# An antibody Fv against a bacterial DUF4326 domain-containing protein

The starting design was an antibody Fv set against helices and loops of a bacterial DUF4326 domain-containing protein. All structures and binding effects described here were computed, and none were measured.

Target sequence: MSSTPPIRVQRRRTKGWRKPNNCVIVTRPSRFGNPFTIAGAMEWGGAETTEQARKLCAHAFRSWLRGNRDYWMGAKADATRERILAGLPELRGKDLACYCPHPAEGEPDHCHAAVLLQLANEEPAQ

Starting design: VH: EVQLVQSGAEVKKPGESLKISCKGSGYSLTEYLIGWVRQMPGKGLEWMGDIFPDISYTTYSEKFKVQVTISADKSISTAYLQWSSLKASDTAMYYCARNRERGDFFIGRALAYWGQGTLVTVSS VL: DIVMTQTPLSLSVTPGQPASISCRSSQSNNDDYDLIIEHWYLQKPGQSPQLLIYKKSNRASGVPDRFSGSGSGTDFTLKISRVEAEDVGVYYCSQDQPRLLTFGQGTKVEIK

Predicted complex (target, then binder):
């Protein structure tokens, strides 16, 4: 029984912060880490600001997990994608933590943990 | 040394099929894109599409996606550009080119290595 | 699709003088995900194109330092500090986005 939908949690570096119950940390070096980095987005992806880079990284991650090879292609990319997708059942119904600050009210959450939250809790398509 | 060597010039008639080739050497063929670029007589460059041979993943320019087929045979390090029915407007120089970047995150299409070109002439 | 527009389309330069070529990408629906990655190529007479500048400002291997690239947003510039006879040919800018590579129409550079 799930009385509340799972949420995206901000992992903090402050002393005393502890992972909540029923929560998975999905930052690197976890298998669920986003391979599309801020540095990569600025160096190779065309981003000129950190904000553009964050948006691009979250978008690339979502697109790639849904099968889009435009940002990263090859057998290594496919194997990494498959490993993450195979792990999504472990994330279903759990809060997911990353370091990203929460977005302003009404704004999209440009965080790979938000992508994983959506994908892990989606009903399978027919 | 990275080299891309293309098949020789072709003279064809409208309606005929054609498959031209681009053989790569001097690099790991499973880690790079091979693209095809058209240059019509006296005109500029047009990207037609590319292939990542490792997984036979093709990307086409919208303009060309129903006109040509791009393929590869990685066992002989060769990419192909193919028409099922040539038109006179297909008369052009065709280049293959390999991107600069390995197939890593945010793969790019800076075309660092180019074949010598294959001239295709289609006339009745 | 993105259109890359070069200015000028033809340029006649006295040897030893500077040259500058502008390239502008069309506006792409203000999509934060379709960022512009821009490159320059030179096609000398009778030759295959060669990569000159990649990612706006990086010189490709073997390219002399008299060539430089710059730009931001949708506006890009190639500069040749002192044009030499071997620099004649057609210069193409390009943009490089996922699923799409587009060339400008070319700028013919010749010596007068």
């Amino acid at each position: 029984m799930s009385s509340t939908p799972p949420i995206r949690v901000q992992r903090r570096r402050t002393k005393g912060w502890r992972k909540p119950n029923n929560c998975v940390i999905v930052t690197r070096p976890s298998r669920f880490g986003n391979p599309f980095t801020i540095a990569g987005a600025m160096e190779w992806g065309g981003a000129e600001t950190t904000e553009q880079a964050r948006k691009l990284c979250a978008h690339a991650f979502r697109s790639w997990l849904r099968g889009n090879r435009d940002y990263w292609m090859g057998a290594k990319a496919d194997a990494t994608r498959e490993r993450i997708l195979a792990g999504l059942p472990e994330l279903r119904g759990k809060d997911l933590a990353c370091y990203c600050p929460h977005p302003a009210e009404g704004e999209p959450d440009h965080c790979h943990a938000a992508v994983l939250l959506q994908l892990a809790n989606e009903e399978p398509a027919q | 040394e990275v080299q891309l060597v293309q098949s020789g010039a072709e003279v064809k008639k409208p309606g005929e099929s054609l498959k031209i080739s681009c053989k790569g050497s001097g690099y790991s063929l499973t880690e790079y894109l091979i693209g095809w670029v058209r240059q019509m007589p006296g005109k500029g460059l047009e990207w037609m599409g590319d292939i990542f041979p490792d997984i036979s993943y093709t990307t086409y320019s919208e303009k060309f996606k129903v006109q040509v087929t791009i393929s590869a045979d990685k066992s002989i390090s060769t990419a192909y550009l193919q028409w099922s029915s040539l038109k006179a407007s297909d008369t052009a120089m065709y280049y293959c080119a390999r991107n600069r970047e390995r197939g890593d995150f945010f793969i790019g299409r800076a075309l660092a290595y180019w074949g010598q070109g294959t001239l295709v002439t289609v006339s009745s | 699709d993105i259109v890359m527009t070069q200015t000028p389309l033809s340029l006649s330069v006295t040897p030893g003088q500077p040259a500058s070529i502008s390239c502008r990408s069309s506006q792409s629906n203000n999509d934060d995900y379709d960022l512009i990655i821009e490159h320059w190529y030179l096609q000398k007479p009778g030759q295959s194109p060669q990569l000159l500048i990649y990612k706006k400002s990086n010189r490709a291997s073997g390219v002399p330092d008299r060539f430089s690239g710059s730009g931001s947003g949708t506006d890009f510039t190639l500069k040749i500090s002192r044009v030499e006879a071997e620099d004649v040919g057609v210069y193409y800018c390009s943009q490089d986005q996922p699923r799409l590579l587009t060339f400008g129409q070319g700028t013919k550079v010749e010596i007068k």

Binder residues carry HC (heavy chain) or LC (light chain), and all others belong to the target. Numbering runs sequentially along each chain.

CDR-H3 lay at the centre, with HC Phe106 among target Phe36, Trp44, Leu56 and Tyr71. CDR-H2 covered the stretch from Arg69 to Ala75, and CDR-L1 reached from Gly45 to His59. Salt bridges joined LC Asp32 to Lys55, LC Lys55 to Glu43, LC Lys56 to Glu48 and LC Arg99 to Asp70.

## Around target Trp44 and Ala75

In trial 1, substitution HC R100D was predicted to match the baseline, then the starting design, and was not kept. The CDR-H3 arginine had only grazed Trp44, and the aspartate made no lasting contact. Charge apparently mattered little at a position so loosely engaged.

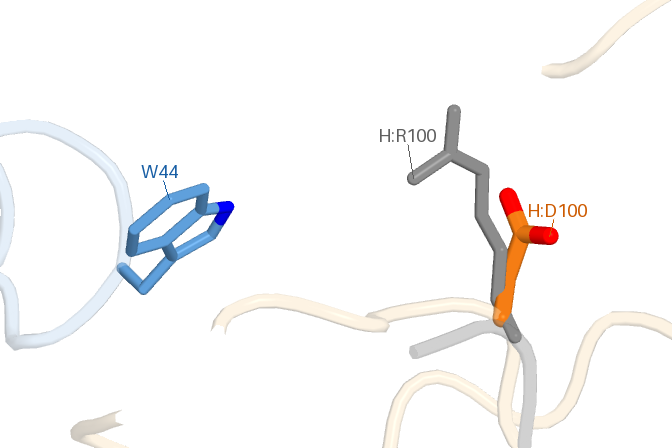
HC R100D beside target Trp44, with the old side chain in gray, the new one in orange and the target in blue. Only one of the repeated predictions is pictured each time, with dashes for its possible hydrogen bonds; the description keeps to bonds found in a majority of the models.

Trial 2 combined HC E101V/LC I37L, which by the model's account likely diminished binding. HC Val101 rested on Trp44 as the glutamate had. In CDR-L1, LC Ile37 had fitted against Gly45 and Gly46, whereas leucine only skimmed them and Trp44. HC Ile107 also lost its backbone hydrogen bond with Tyr71. Leucine's different branching may have loosened the fit, but the substitutions were not tested separately, and both were dropped.

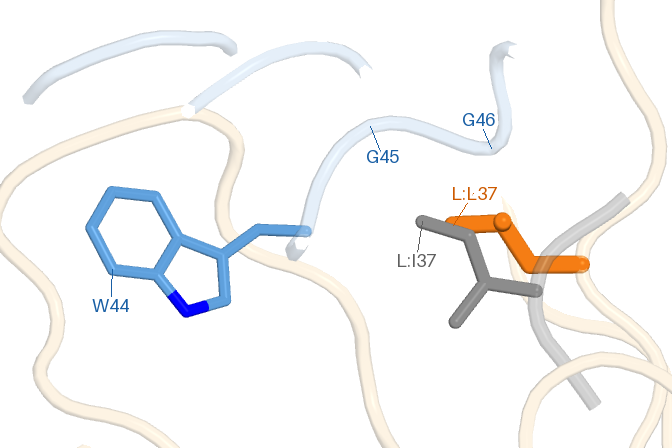
LC I37L with target Trp44, Gly45 and Gly46.

With HC D54M in trial 3, predicted engagement of the target waned. The CDR-H2 aspartate had hydrogen-bonded to the backbone of Ala75. Methionine lay against Gly74 instead, and the bond between HC Ile107 and Tyr71 again disappeared. Nonpolar contact seemed a poor exchange for a well-placed hydrogen-bond acceptor, and the aspartate stayed.

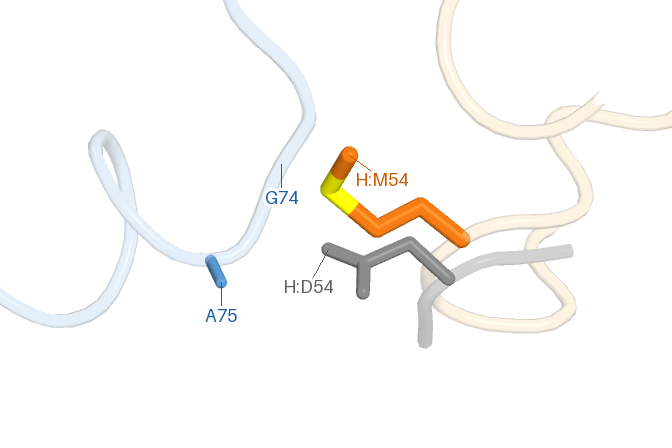
HC D54M with target Gly74 and Ala75.

## The tip of CDR-H3

Trial 4, HC F105G, outperformed the baseline in the prediction and replaced it. The phenylalanine had pressed against Pro35, Phe36 and Trp72, which glycine hardly reached. Elsewhere, HC Ile55 gained contact with Met73 and LC Lys55 settled against Glu43, while HC Phe106 left Gly45. Removing the ring may have relieved crowding or let the loop sit more comfortably. A side chain could evidently touch the target without being the best choice there.

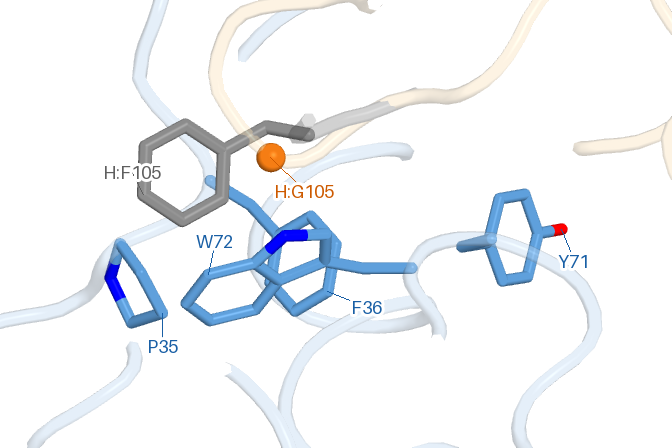
HC F105G with target Pro35, Phe36, Tyr71 and Trp72.

For trial 5, the model indicated that HC G103W likely weakened binding. Glycine had brushed Trp44, while tryptophan leaned on both Gly40 and Trp44, but HC Ile107 lost its packing against Tyr71. The rigid indole may have made its contacts at the expense of the rest of the loop. It was discarded.

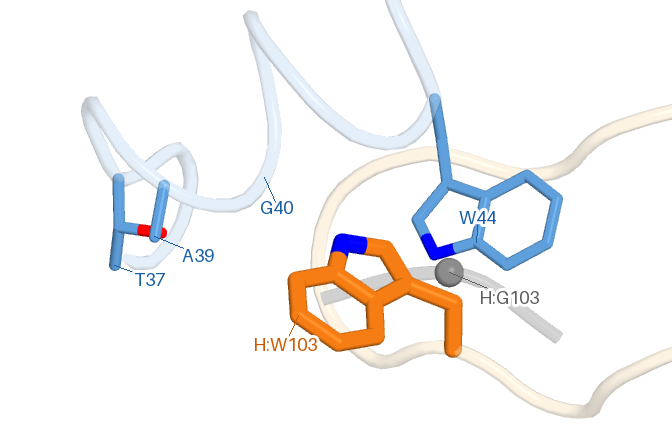
HC G103W with target Thr37, Ala39, Gly40 and Trp44.

## The CDR-L1 and CDR-H2 flanks

In trial 6, modelled engagement by the LC L35Y variant declined. Tyrosine kept the leucine's contacts with Gly46, Ala47 and Gln52 and added a hydrogen bond to the Gly45 backbone. However, LC Asp32 traded its salt bridge with target Lys55 for a hydrogen bond to His59, and HC Ile55 came away from Ala75. Those shifts may have outweighed the local gain. The baseline was unchanged.

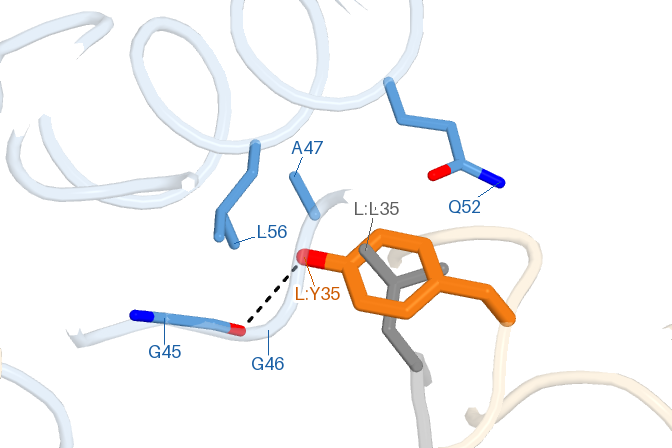
LC L35Y with target Gly45, Gly46, Ala47, Gln52 and Leu56.

Trial 7 joined HC I55D/HC G108N/LC L35Y, a set predicted to outperform the baseline, and all three were carried forward. HC Ile55 had lain across Arg69, Met73, Gly74 and Ala75. Aspartate narrowed this to Gly74 and hydrogen-bonded to its backbone, despite sitting near the like charge of Asp78. HC Asn108 reached Trp44, where glycine had made no stable contact. LC Tyr35 touched Gly46 and Gln52 but not Ala47, LC Asp34 gained a hydrogen bond to Tyr71, and the LC Asp32 salt bridge was again lost.

Because LC L35Y alone had been unfavorable, the benefit probably depended on one or both HC substitutions, though their shares could not be separated.

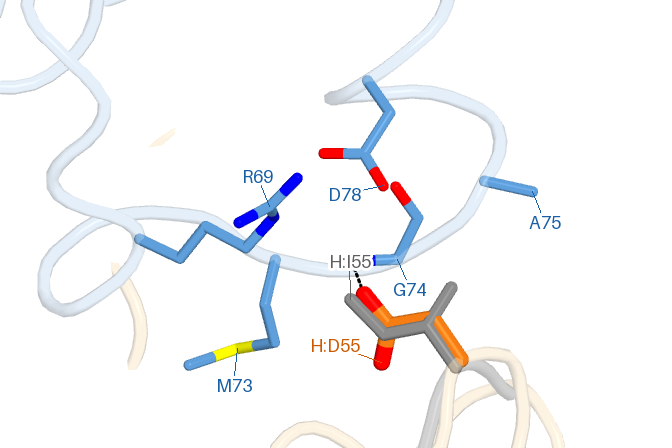
HC I55D with target Arg69, Met73, Gly74, Ala75 and Asp78.

Trial 8 introduced HC D54Y/HC E101L, which according to the model likely reduced binding by a large margin. HC Leu101 preserved the contact with Trp44. HC Tyr54 lay on Gly74 and Ala75 without the aspartate's hydrogen bond, and neighboring HC Asp55 lost its hold on Gly74. New backbone bonds to Tyr71 and Met42 elsewhere did not compensate. Disruption of the polar CDR-H2 contacts would fit trial 3, although a cost from the leucine could not be excluded. Neither substitution was kept.

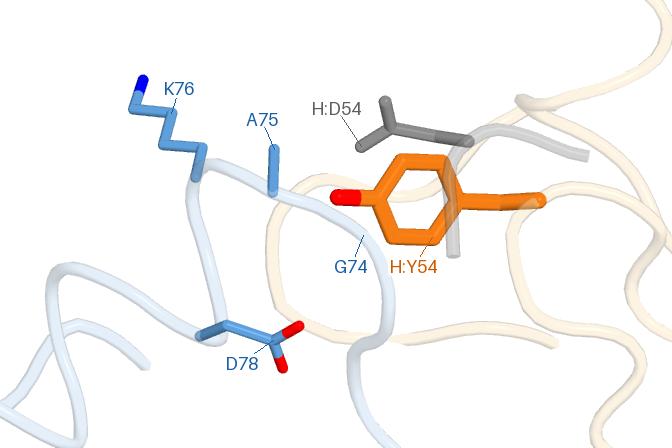
HC D54Y with target Gly74, Ala75, Lys76 and Asp78.

## The Trp44 helix and the Tyr71 loop

With HC R100F/HC D104G in trial 9, computed engagement intensified, and the pair entered the baseline. Both original residues had only glanced off Trp44. HC Phe100 now sat against it, and HC Gly104 formed a backbone-to-backbone hydrogen bond with Thr37. HC Ala110 and LC Ile37 also closed on Trp44 as HC Glu101 withdrew, and HC Arg102 met Trp72. An aromatic partner plausibly suited the indole, while glycine may have let the backbone approach Thr37. Neither effect was isolated.

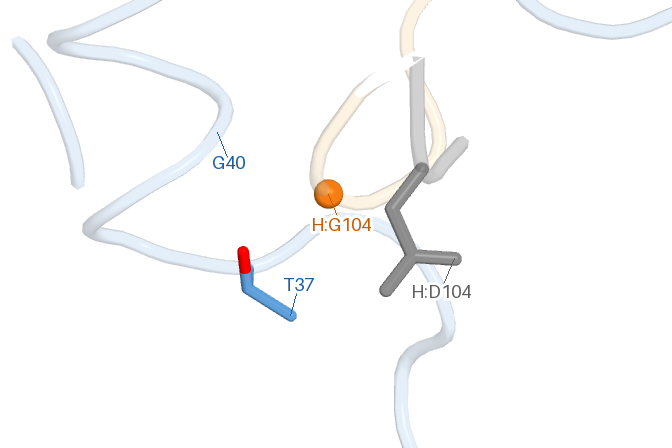
HC D104G with target Thr37 and Gly40.

Trial 10, HC Y57H/LC D34I, came out level with the baseline in the prediction and was not adopted. Histidine retained the tyrosine's packing on Arg69 and Met73 but lacked its hydrogen bond to Asp70. Isoleucine gave up the aspartate's bond and contact with Tyr71. Meanwhile HC Arg102 bonded to the Met73 backbone, and HC Phe106 gained Trp44 and Cys57. Either these gains offset the losses, or the lost bonds had contributed little.

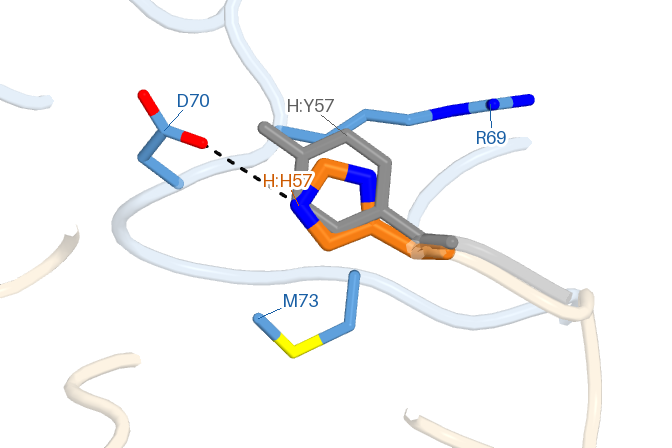
HC Y57H with target Arg69, Asp70 and Met73.

In trial 11, the model suggested that HC G103K likely enhanced binding, and this variant became the baseline. Glycine had scarcely met Gly40 and Trp44, whereas lysine lay along Gly40 and Glu43. Hydrogen bonds involving backbone atoms appeared between HC Glu101 and Trp44 and between HC Arg102 and Met73, and HC Phe106 reached Cys57. Unlike the tryptophan of trial 5, a slender, flexible chain could perhaps follow the helix without unsettling the loop. Its positive charge may also have suited Glu43, although no salt bridge was seen.

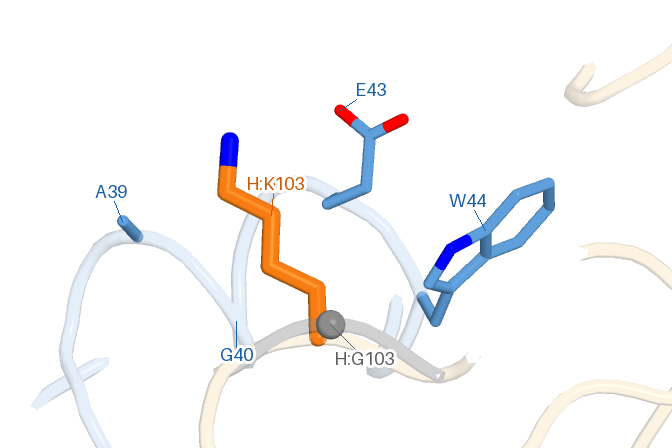
HC G103K with target Ala39, Gly40, Glu43 and Trp44.

Predicted engagement by the HC G105N variant of trial 12 stayed about the same. Where glycine had made only faint contact, asparagine hydrogen-bonded to the Pro35 backbone and rested on Trp72. HC Arg102, however, let go of Trp72 and Met73, and HC Lys103 exchanged its Gly40 contact for a bond to Glu43. The loop appeared to swap interactions without net gain, and glycine was retained.

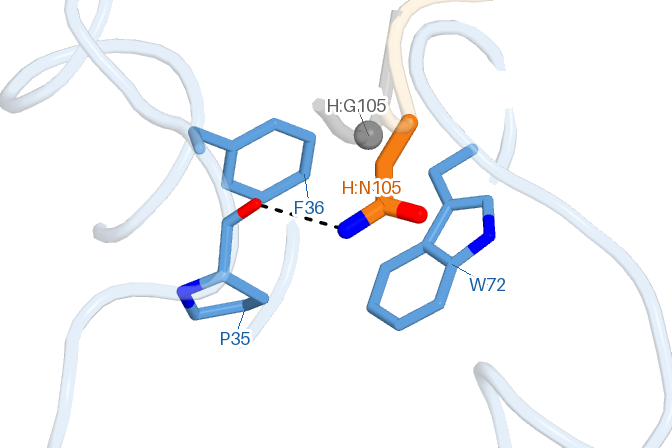
HC G105N with target Pro35, Phe36 and Trp72.

## CDR-H1 and target Lys76

Trial 13, HC E31R, was computed to match the baseline and was set aside. Neither glutamate nor arginine held a steady contact with the target, which probably explained why reversing the charge mattered so little, even with Lys76 in the vicinity.

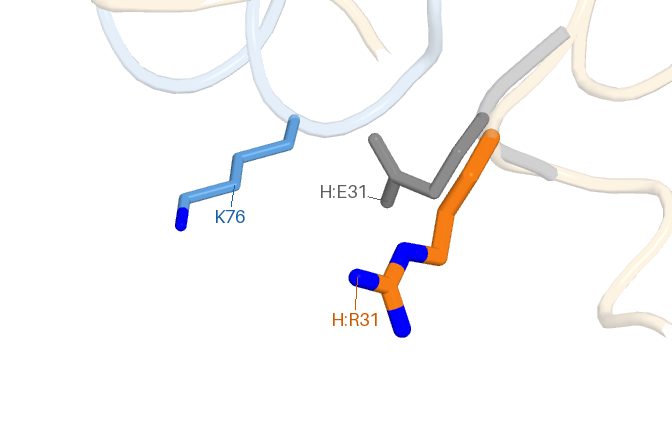
HC E31R with target Lys76.

In trial 14, HC E31D likely had no appreciable effect on binding, judging by the model. The shorter acid also stayed clear of the target, consistent with a position outside the working interface. The glutamate remained.

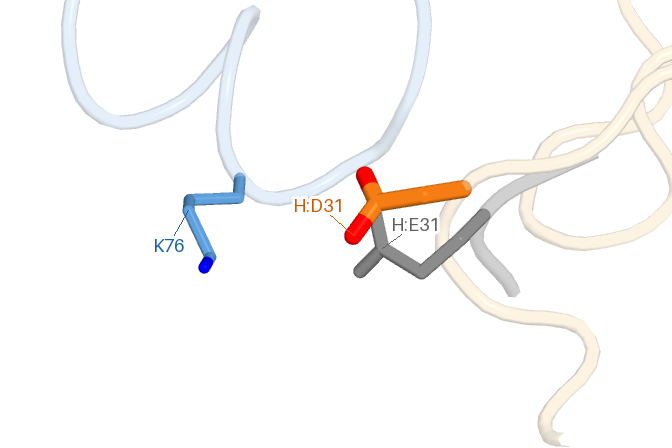
HC E31D with target Lys76.

## The whole interface

The best design overall came from trial 11 and was predicted to be far better than the start. It carried HC I55D/R100F/G103K/D104G/F105G/G108N and LC L35Y, and its interface was modelled with confidence.

Final design: VH: EVQLVQSGAEVKKPGESLKISCKGSGYSLTEYLIGWVRQMPGKGLEWMGDIFPDDSYTTYSEKFKVQVTISADKSISTAYLQWSSLKASDTAMYYCARNFERKGGFINRALAYWGQGTLVTVSS VL: DIVMTQTPLSLSVTPGQPASISCRSSQSNNDDYDYIIEHWYLQKPGQSPQLLIYKKSNRASGVPDRFSGSGSGTDFTLKISRVEAEDVGVYYCSQDQPRLLTFGQGTKVEIK

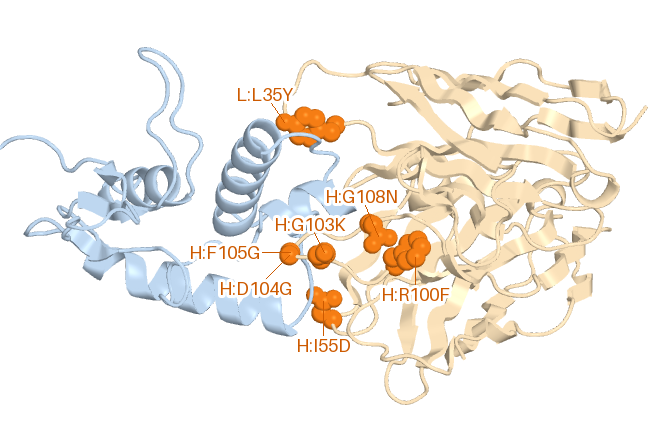
The final complex, with the target in pale blue, the binder in pale orange and side chains that differ from the start as orange spheres.

The predictions favored a binder that surrounded target Trp44, here with HC Phe100, HC Asn108, HC Ala110, LC Tyr54 and LC Lys55. Hydrophobic side chains filled the centre, with HC Phe106 among Phe36, Leu56 and Tyr71, and HC Ile107 against Tyr71 and Met73. Positive side chains at LC 55, 56 and 99 paired with Glu43, Glu48 and Asp70. These central and charge-paired residues were never substituted, so their importance was inferred from contacts alone.

At the CDR-H3 tip, the predictions preferred lysine over glycine or tryptophan at HC 103, and glycine or asparagine over phenylalanine at HC 105. Glycine at HC 104 and aspartate at HC 55 were supported only as parts of combinations. In CDR-H2, short hydrogen-bond acceptors appeared to suit the backbone of Gly74 and Ala75, while HC 31 offered no gain from either replacement tried.

The predictions argued against aromatic bulk at HC 103 and 105, and against replacing HC Asp54 with a larger, less polar residue. Above all, they gave no reason to value a new local contact without checking what the rest of the interface had lost.